Design review of a nanobody against a DUF2513 protein

The target was a DUF2513 domain-containing protein from Enterobacterales, represented by a sequence that may cover only one domain.

Target sequence: MKVDSEIIQTILVTLRDCFPHALLSEGYSNLLSKHDEDILDGHLIYLSQKGLITLPAKYNYFDDYGDQIPKPVRGQGRWAFEVKDTFITCHGIDYLADQGV

Starting nanobody (VHH) sequence: QVQLQESGGGLVQAGGSLRLSCAASGRTSSILNNGWYRQAPGKEREFVATITNEGRINYADSVKGRFTISRDNAKNTVYLQMNSLKPEDTAVYYCAAGRWFDDDGGSDEEDYYYWGQGTQVTVSS

Structure prediction before any mutation:
């Protein structure tokens, strides 16, 4: 996945506009309506790893029938998120300020 | 994108049974956990039942012992078996899906990102 600066800005502005409140399901659904889900989720994980947002996340593994398995032997993984606990950090706010946003 | 479609609603006499179905289509890999909610006229939408990808199930106190949630992953379909129906079970029933992982999750609407359009259940006395 290539990191897209416009998607980063869209996510951070969305979360800053919610600050001091969480993204919540409505905020996440609005982002989904504008972006491919894999691309959006990848950028959310990226921003969390950089410390620009807080995103409680867990990676789960599945078999070909969609049943969860404990190890990634034969499954395709999926991210779980707690969007009701997803927030912009002070670093994310400062990042937007530094970009003139 | 995920689409959820409820079916199986209708008119039933008190003490009767109905089975609701919720078929998922589109990017079903985006769904981890499912829930059922209901909204009676003039009331707020309320939690009914949830099932996680690990198979953890929770019910609202008002339906425990009467309703059973289940899921068929091969068909991408979630079911709500409703037995011993009462007039106060009359509502529009909504299927919901999300990707939360909290052990206490599923009873909060903010855990769900996708919602069906609803199916009417009417229980006459």

The target's site combined a helical face bearing Y28, L32 and the acidic E37, D38 and D41 with strands carrying A57, K58, F62 and R78 through F81. Loops added P56, Q68, E82 and K84, among others. Numbering is sequential along each chain and follows no antibody scheme.

All structures and binding outcomes here were predictions, with no affinity measurements behind them. Each trial edited the best design so far, called the baseline, and was compared with it.

Trial 1. D102L and Y113N were made together in the binder's CDR3. D102 had made a backbone hydrogen bond to target E82, while Y113 had rested against target S25, Y28 and V83 and hydrogen-bonded to S29 and F81. The pair was predicted to impair binding and was dropped. The variant could not be placed reliably, so contacts offered no explanation and neither edit could be blamed alone.

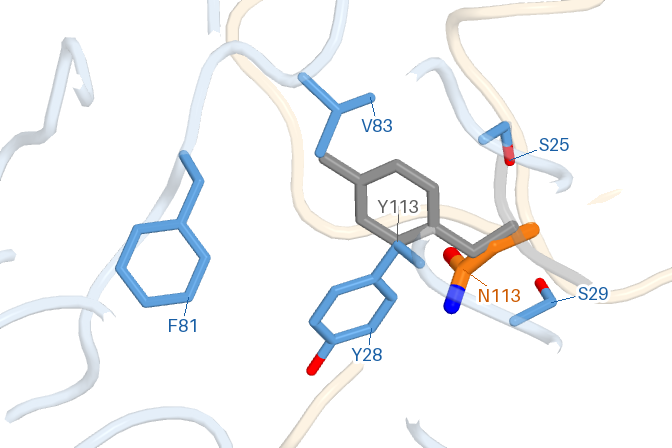
Y113N near target S25, Y28, S29, F81 and V83, with the old side chain gray, the new one orange and target residues blue. Here and below, any dashes link polar atoms that lie close in one sampled model; the text goes by what most predictions agree on, which may be fewer bonds.

Trial 2. S30K replaced a CDR1 serine that had hydrogen-bonded to target E37. The edit was expected to enhance affinity, and the variant became the baseline. The lysine lay against E37 and formed salt bridges with target D38 and D41, although binder F101 lost contact with target F81. A long, positive side chain probably suited this acidic patch.

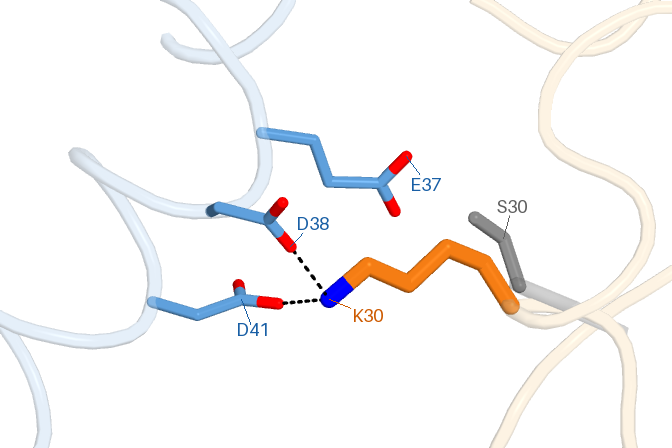
S30K beside target E37, D38 and D41.

Trial 3. F101H altered a CDR3 ring that had contacted target P56, A57, K58, A80 and E82. It was computed to be strongly unfavorable and was rejected. No dependable model of the complex emerged, but the smaller, more polar histidine may have been a poor match for the surface that phenylalanine had covered.

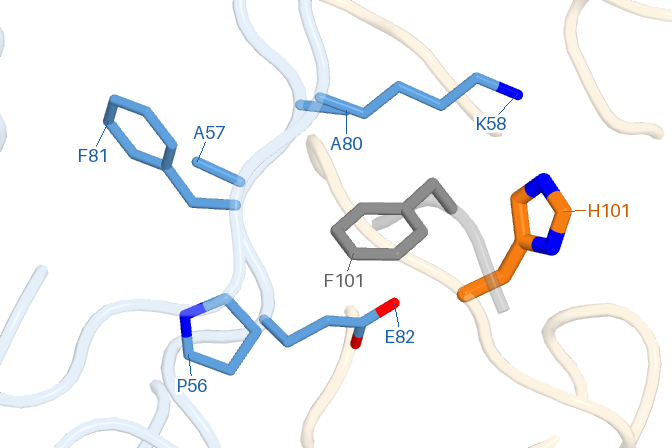
F101H laid onto the earlier design's pose, among target P56, A57, K58, A80, F81 and E82.

Trial 4. E54D in CDR2 was combined with W100F in CDR3. E54 had leaned on target Q68, and W100 had only grazed target A80, F81 and E82. The variant scored above the baseline, and both edits were carried forward. The new residues made much the same contacts as the old. Elsewhere, binder I31, R99 and F101 gained packing against target F62, A80 and F81, respectively, while binder K30 let go of target E37 and D38. The loops may have settled differently, but neither edit could be credited alone.

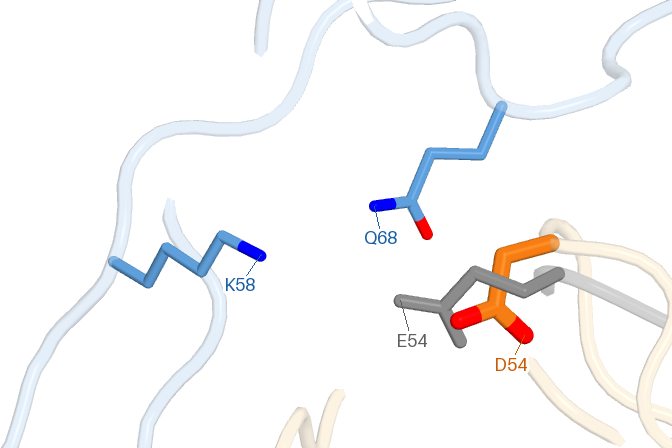
E54D with target K58 and Q68.

Trial 5. Y113V replaced a CDR3 tyrosine that now lay against target Y28 and L32, with a backbone hydrogen bond to target S29. The edit was predicted to be harmful and was not kept. Valine touched target S25 and Y28 but made neither the L32 contact nor the hydrogen bond. It was probably too short to span the same stretch of helix.

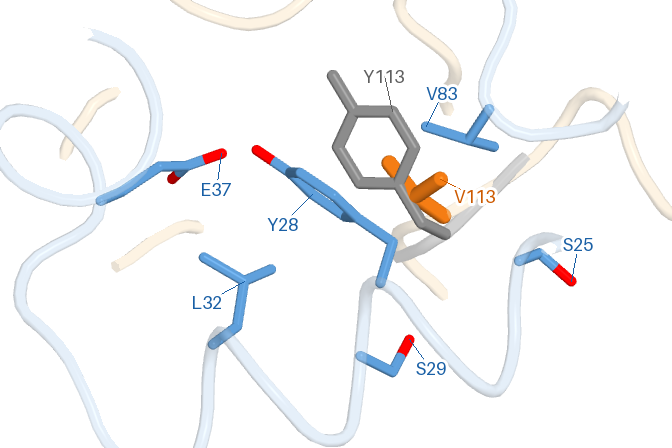
Y113V near target S25, Y28, S29 and L32.

Trial 6. Y113I put isoleucine in place of the same tyrosine, the partner of target Y28, S29 and L32. This variant scored far below the baseline and was discarded. Like valine, isoleucine reached only target S25 and Y28. Hydrophobicity alone seemed insufficient, and a flat ring may have fitted better than either beta-branched side chain. The contacts did not explain why isoleucine cost more.

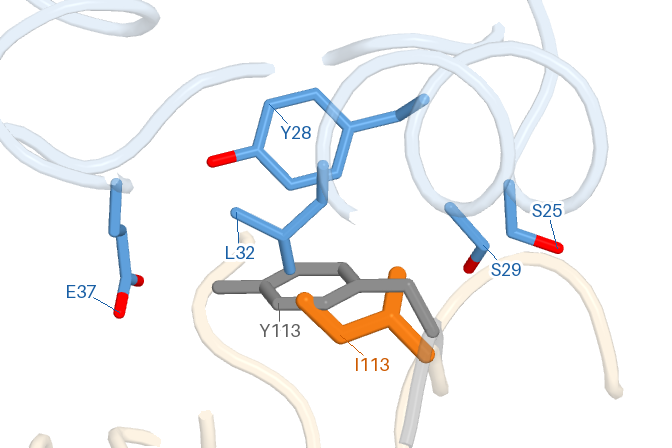
Y113I beside target S25, Y28, S29 and L32.

Trial 7. E110M changed a CDR3 glutamate that had contacted target L24 and K84 and hydrogen-bonded to the backbone and side chain of target S25. It was expected to reduce affinity sharply, so glutamate stayed. Methionine retained only the L24 contact, and a new salt bridge from binder D104 to target K84 evidently did not compensate. The likely cost was losing the carboxylate that accepted the hydrogen bonds.

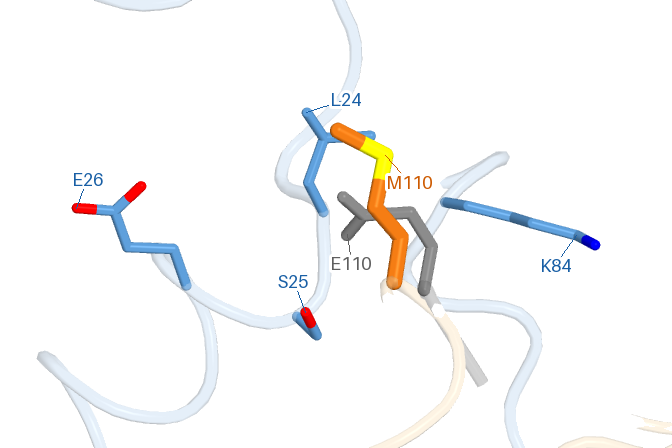
E110M with target L24, S25, E26 and K84.

Trial 8. R99D reversed a charge in CDR3. The arginine had formed salt bridges with target E37 and D41, hydrogen-bonded to Y28 and the backbones of W79 and F81, and lain along R78 and A80. The edit was predicted to impair binding severely and was rejected. Aspartate touched A80 and F81 and bonded to the F81 backbone, but both salt bridges were gone. A short acid probably could neither reach the target's acidic helix nor complement its charge.

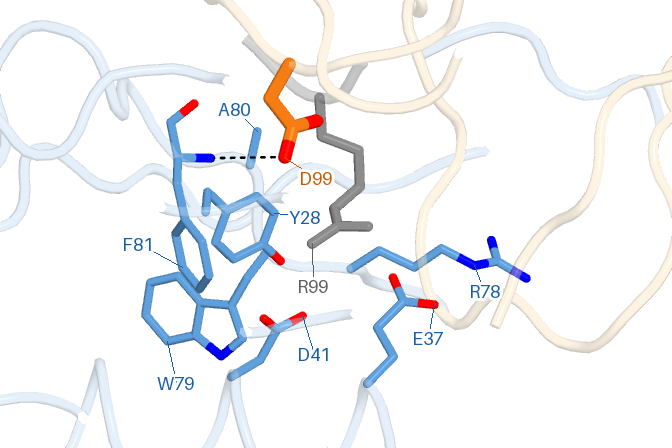
R99D among target Y28, E37, D41, A80 and F81.

Trial 9. F101N put a small amide in place of the ring that covered target P56, A57, K58, A80, F81 and E82. The result was computed to be highly unfavorable, and the baseline stood. Asparagine preserved the backbone hydrogen bond to E82 but packed against only K58 and A80. This suggested that the position's value lay largely in broad side-chain contact.

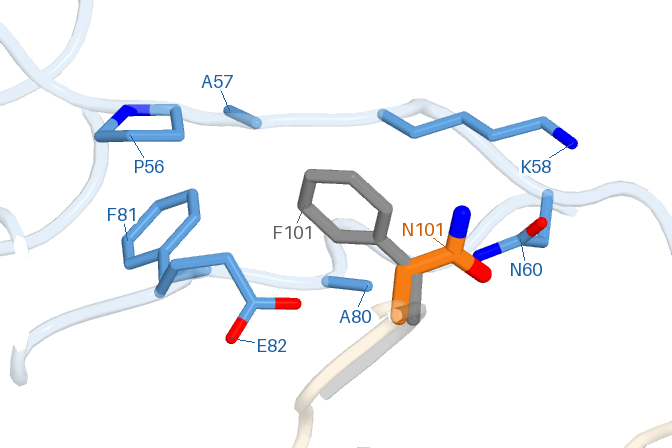
F101N near target P56, A57, K58, A80, F81 and E82.

Trial 10. D102S removed a CDR3 carboxylate that had formed a salt bridge with target K84 while sitting close to the like-charged target E82. The edit was predicted to improve binding and entered the baseline. Serine kept the existing backbone hydrogen bond to E82 and added one through its hydroxyl. Turning a repulsion into a hydrogen bond apparently outweighed the lost salt bridge.

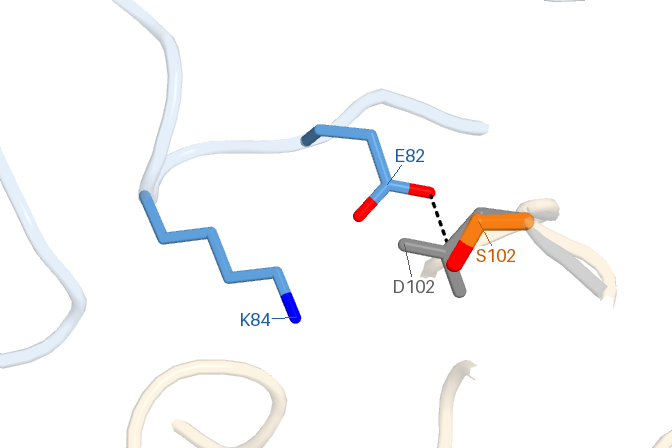
D102S beside target E82 and K84.

Trial 11. L32F enlarged a residue in the binder's CDR1 that by then had no consistent contact with the target. It was predicted to be harmless but brought no gain, so leucine remained. The phenylalanine merely brushed target E37. Binder Y112 gained a backbone hydrogen bond to target S25, while binder T28 lost its bond to E37. The position seemed too peripheral for the added bulk to matter.

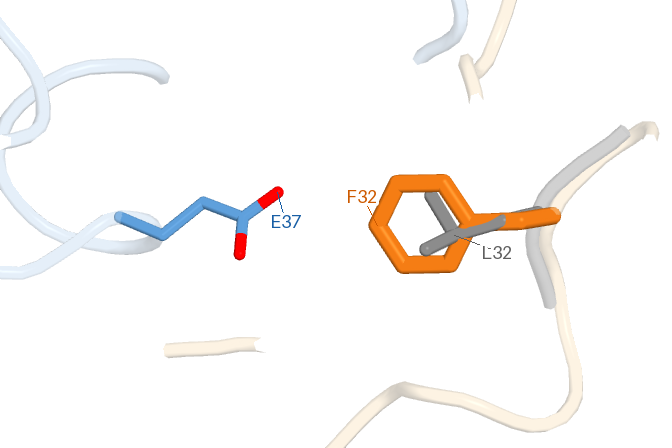
Binder edit L32F with target E37.

Trial 12. K30S restored the original CDR1 serine, and N53F added a ring to CDR2. In this baseline K30 had only skimmed target D64 and G66, while N53 had rested on target F62 and Q68. The combination scored well below the baseline and was dropped. Serine regained its hydrogen bond to target E37, and phenylalanine contacted target N60, F62 and Q68. However, binder R27, T28 and I31 lost their respective contacts with target D36, E37 and F62. A rearranged CDR1 may have been responsible, though the two edits could not be separated.

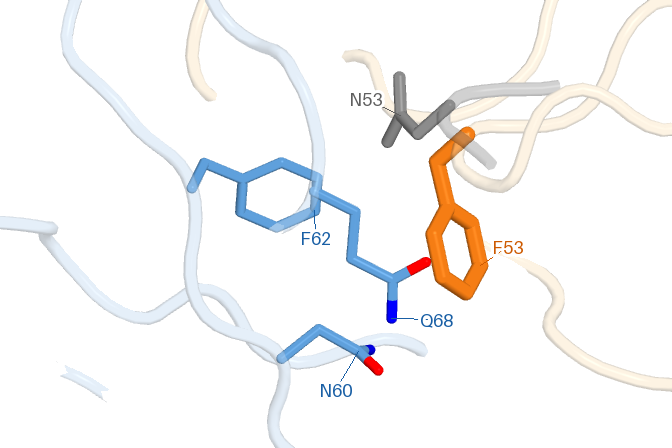
N53F near target N60, F62 and Q68.

Trial 13. R99K kept the positive charge of the arginine that bridged target E37 and D41 and hydrogen-bonded to Y28 and the W79 backbone. It was expected to reduce affinity and was not adopted. Lysine preserved both salt bridges and the Y28 bond and gained a backbone bond with target F81, but lost the W79 bond and the packing against target R78 and A80. Charge probably supplied much of what was needed, with arginine's broad guanidinium group contributing the rest.

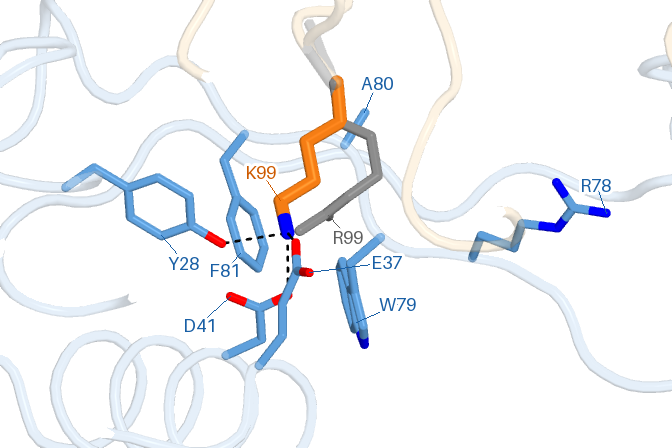
R99K among target Y28, E37, D41, R78, W79 and F81.

Trial 14. D54L replaced a CDR2 aspartate whose backbone had hydrogen-bonded to target Q68. The edit was predicted to be very harmful, and aspartate was retained. Leucine lay against Q68 without that bond, and binder R99 lost its packing against target R78. This loop may have preferred a polar residue, but the contacts did not account for so large an effect, since the earlier glutamate had also simply leaned on Q68.

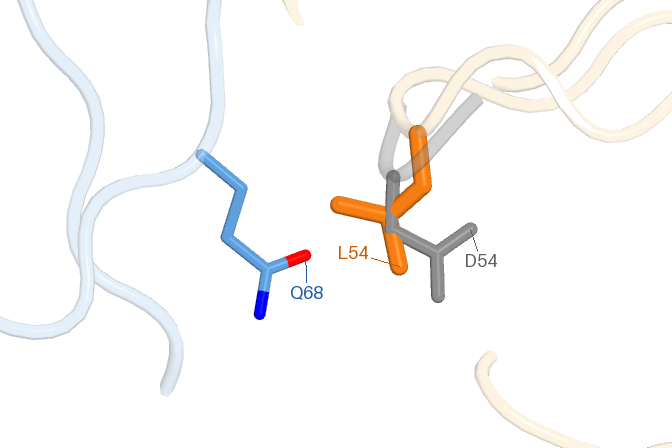
D54L beside target Q68.

Trial 15. F101M substituted a flexible nonpolar chain for the ring spanning target P56 to K58 and A80 to E82. It was expected to reduce affinity greatly and was set aside. Methionine held on to P56, A57, A80 and E82 but missed K58 and F81, and several CDR1 contacts shifted. Together with the histidine and asparagine results, this pointed to a need for both the shape and the nonpolar character of a phenyl ring.

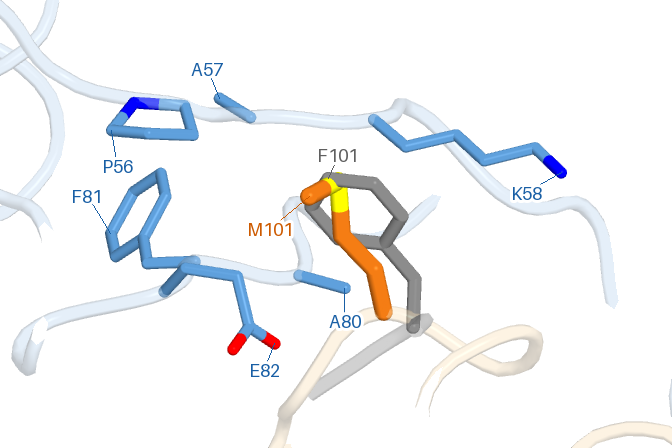
F101M with target P56, A57, K58, A80, F81 and E82.

Trial 16. F100V and Y112F changed two CDR3 residues at the margin of the interface. F100 had made only glancing contact with target A80, F81 and E82, as had Y112 with target S25. The pair was computed to be markedly unfavorable and was discarded. Both replacements touched the same residues just as lightly, leaving the result unexplained by direct contacts. Binder T28 and I31 lost contacts, so one or both edits may have disturbed the arrangement of the loops.

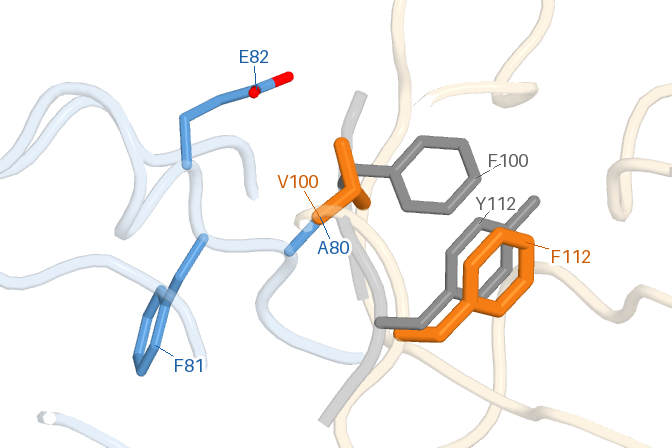
F100V and Y112F, shown with target A80, F81 and E82.

Trial 17. N53G was paired with F101K. N53 had contacted target F62 and Q68, and F101 had covered the target patch around P56, K58 and A80. The variant fell far below the baseline, and neither edit was kept. Glycine scarcely reached F62 and Q68, while lysine touched only P56 and E82 and lost the backbone hydrogen bond to E82. Packing thinned at both positions, and either loss could have contributed.

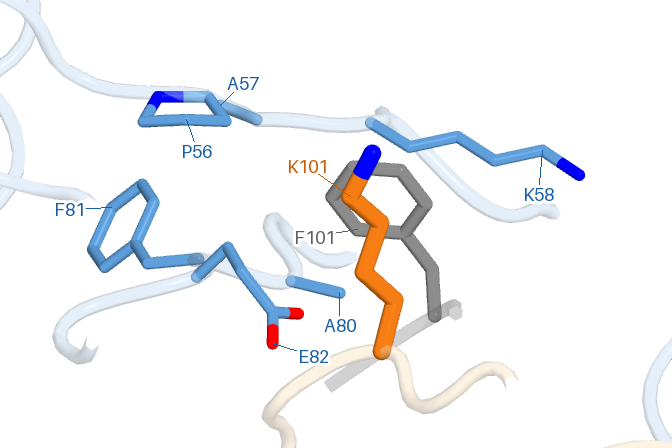
F101K among target P56, A57, K58, A80, F81 and E82.

Trial 18. Y114K replaced a CDR3 tyrosine that had lain against target L32 and hydrogen-bonded to target E37. It was predicted to impair binding substantially, so tyrosine stayed. Lysine found no lasting partner, and binder Q1 lost its contacts with target H35 and E37. Even near an acidic helix, a positive charge apparently could not replace a ring that supplied both packing and a well-placed hydroxyl.

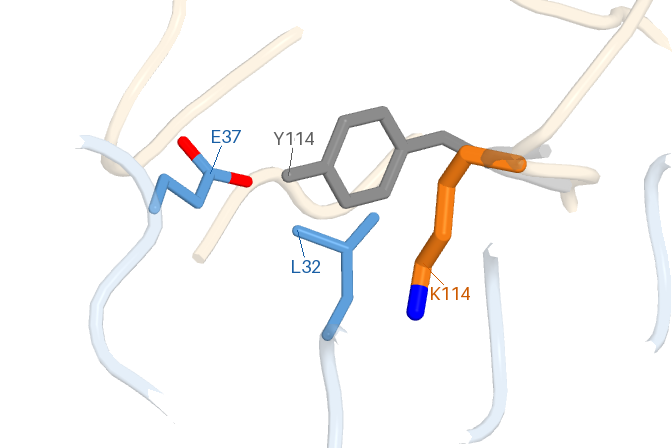
Y114K near target L32 and E37.

Trial 19. I31M in CDR1 was combined with R99K in CDR3. I31 had rested on target F62 and R78, and R99 had bridged target E37 and D41. The variant scored about level with the baseline, which was retained. Methionine contacted the same two residues, and lysine kept both salt bridges while packing against target Y28, A80 and F81. Because R99K alone had scored below this same baseline, I31M appeared to offset its cost, although the contacts did not clearly show how.

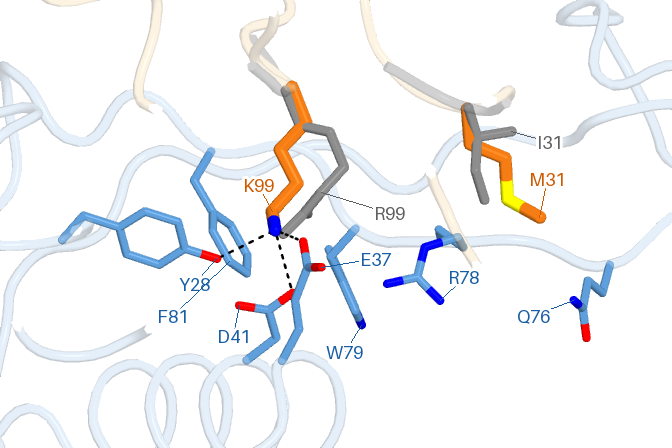
I31M and R99K with target Y28, E37, D41, R78 and F81.

The best design overall came from trial 10 and carried S30K, E54D, W100F and D102S. It was predicted to bind far better than the starting nanobody, and its interface was modelled with confidence.

Final sequence: QVQLQESGGGLVQAGGSLRLSCAASGRTSKILNNGWYRQAPGKEREFVATITNDGRINYADSVKGRFTISRDNAKNTVYLQMNSLKPEDTAVYYCAAGRFFSDDGGSDEEDYYYWGQGTQVTVSS

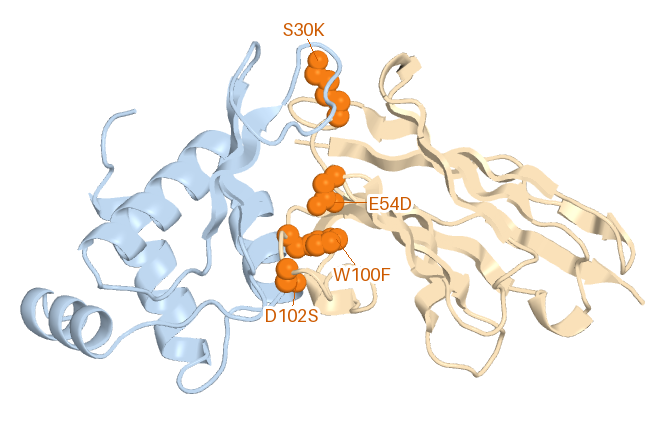
The whole final complex, with the target pale blue, the binder pale orange and the side chains that differ from the start as orange spheres.

The predictions favored a binder whose CDR3 carried most of the interface. Position 99 called for a long, positive side chain reaching target E37 and D41, preferably arginine, since lysine matched it only alongside M31. Position 101 called for phenylalanine across the target patch around P56, K58 and A80. Glutamate at 110 supplied hydrogen bonds to target S25, and tyrosines at 113 and 114 covered the helical face around target Y28, L32 and E37. At 102, a small neutral hydrogen-bond donor suited target E82 better than an acid, while binder D108 and D111 paired with target K84.

Outside CDR3, the favored design placed I31 against target F62 and R78, and N53 and D54 against target Q68. Lysine was preferred to serine at 30, although its salt bridges did not persist in later models. D54 and F100 were favorable as a pair, with their separate shares unknown.

The predictions argued against an acid at 99, polar or flexible substitutes at 101, and removal of the rings at 113 or 114. They also disfavored leucine at 54 and methionine at 110, both nonpolar replacements for acids. Even positions with little direct contact warranted care, given the large predicted cost of editing 100 and 112 together.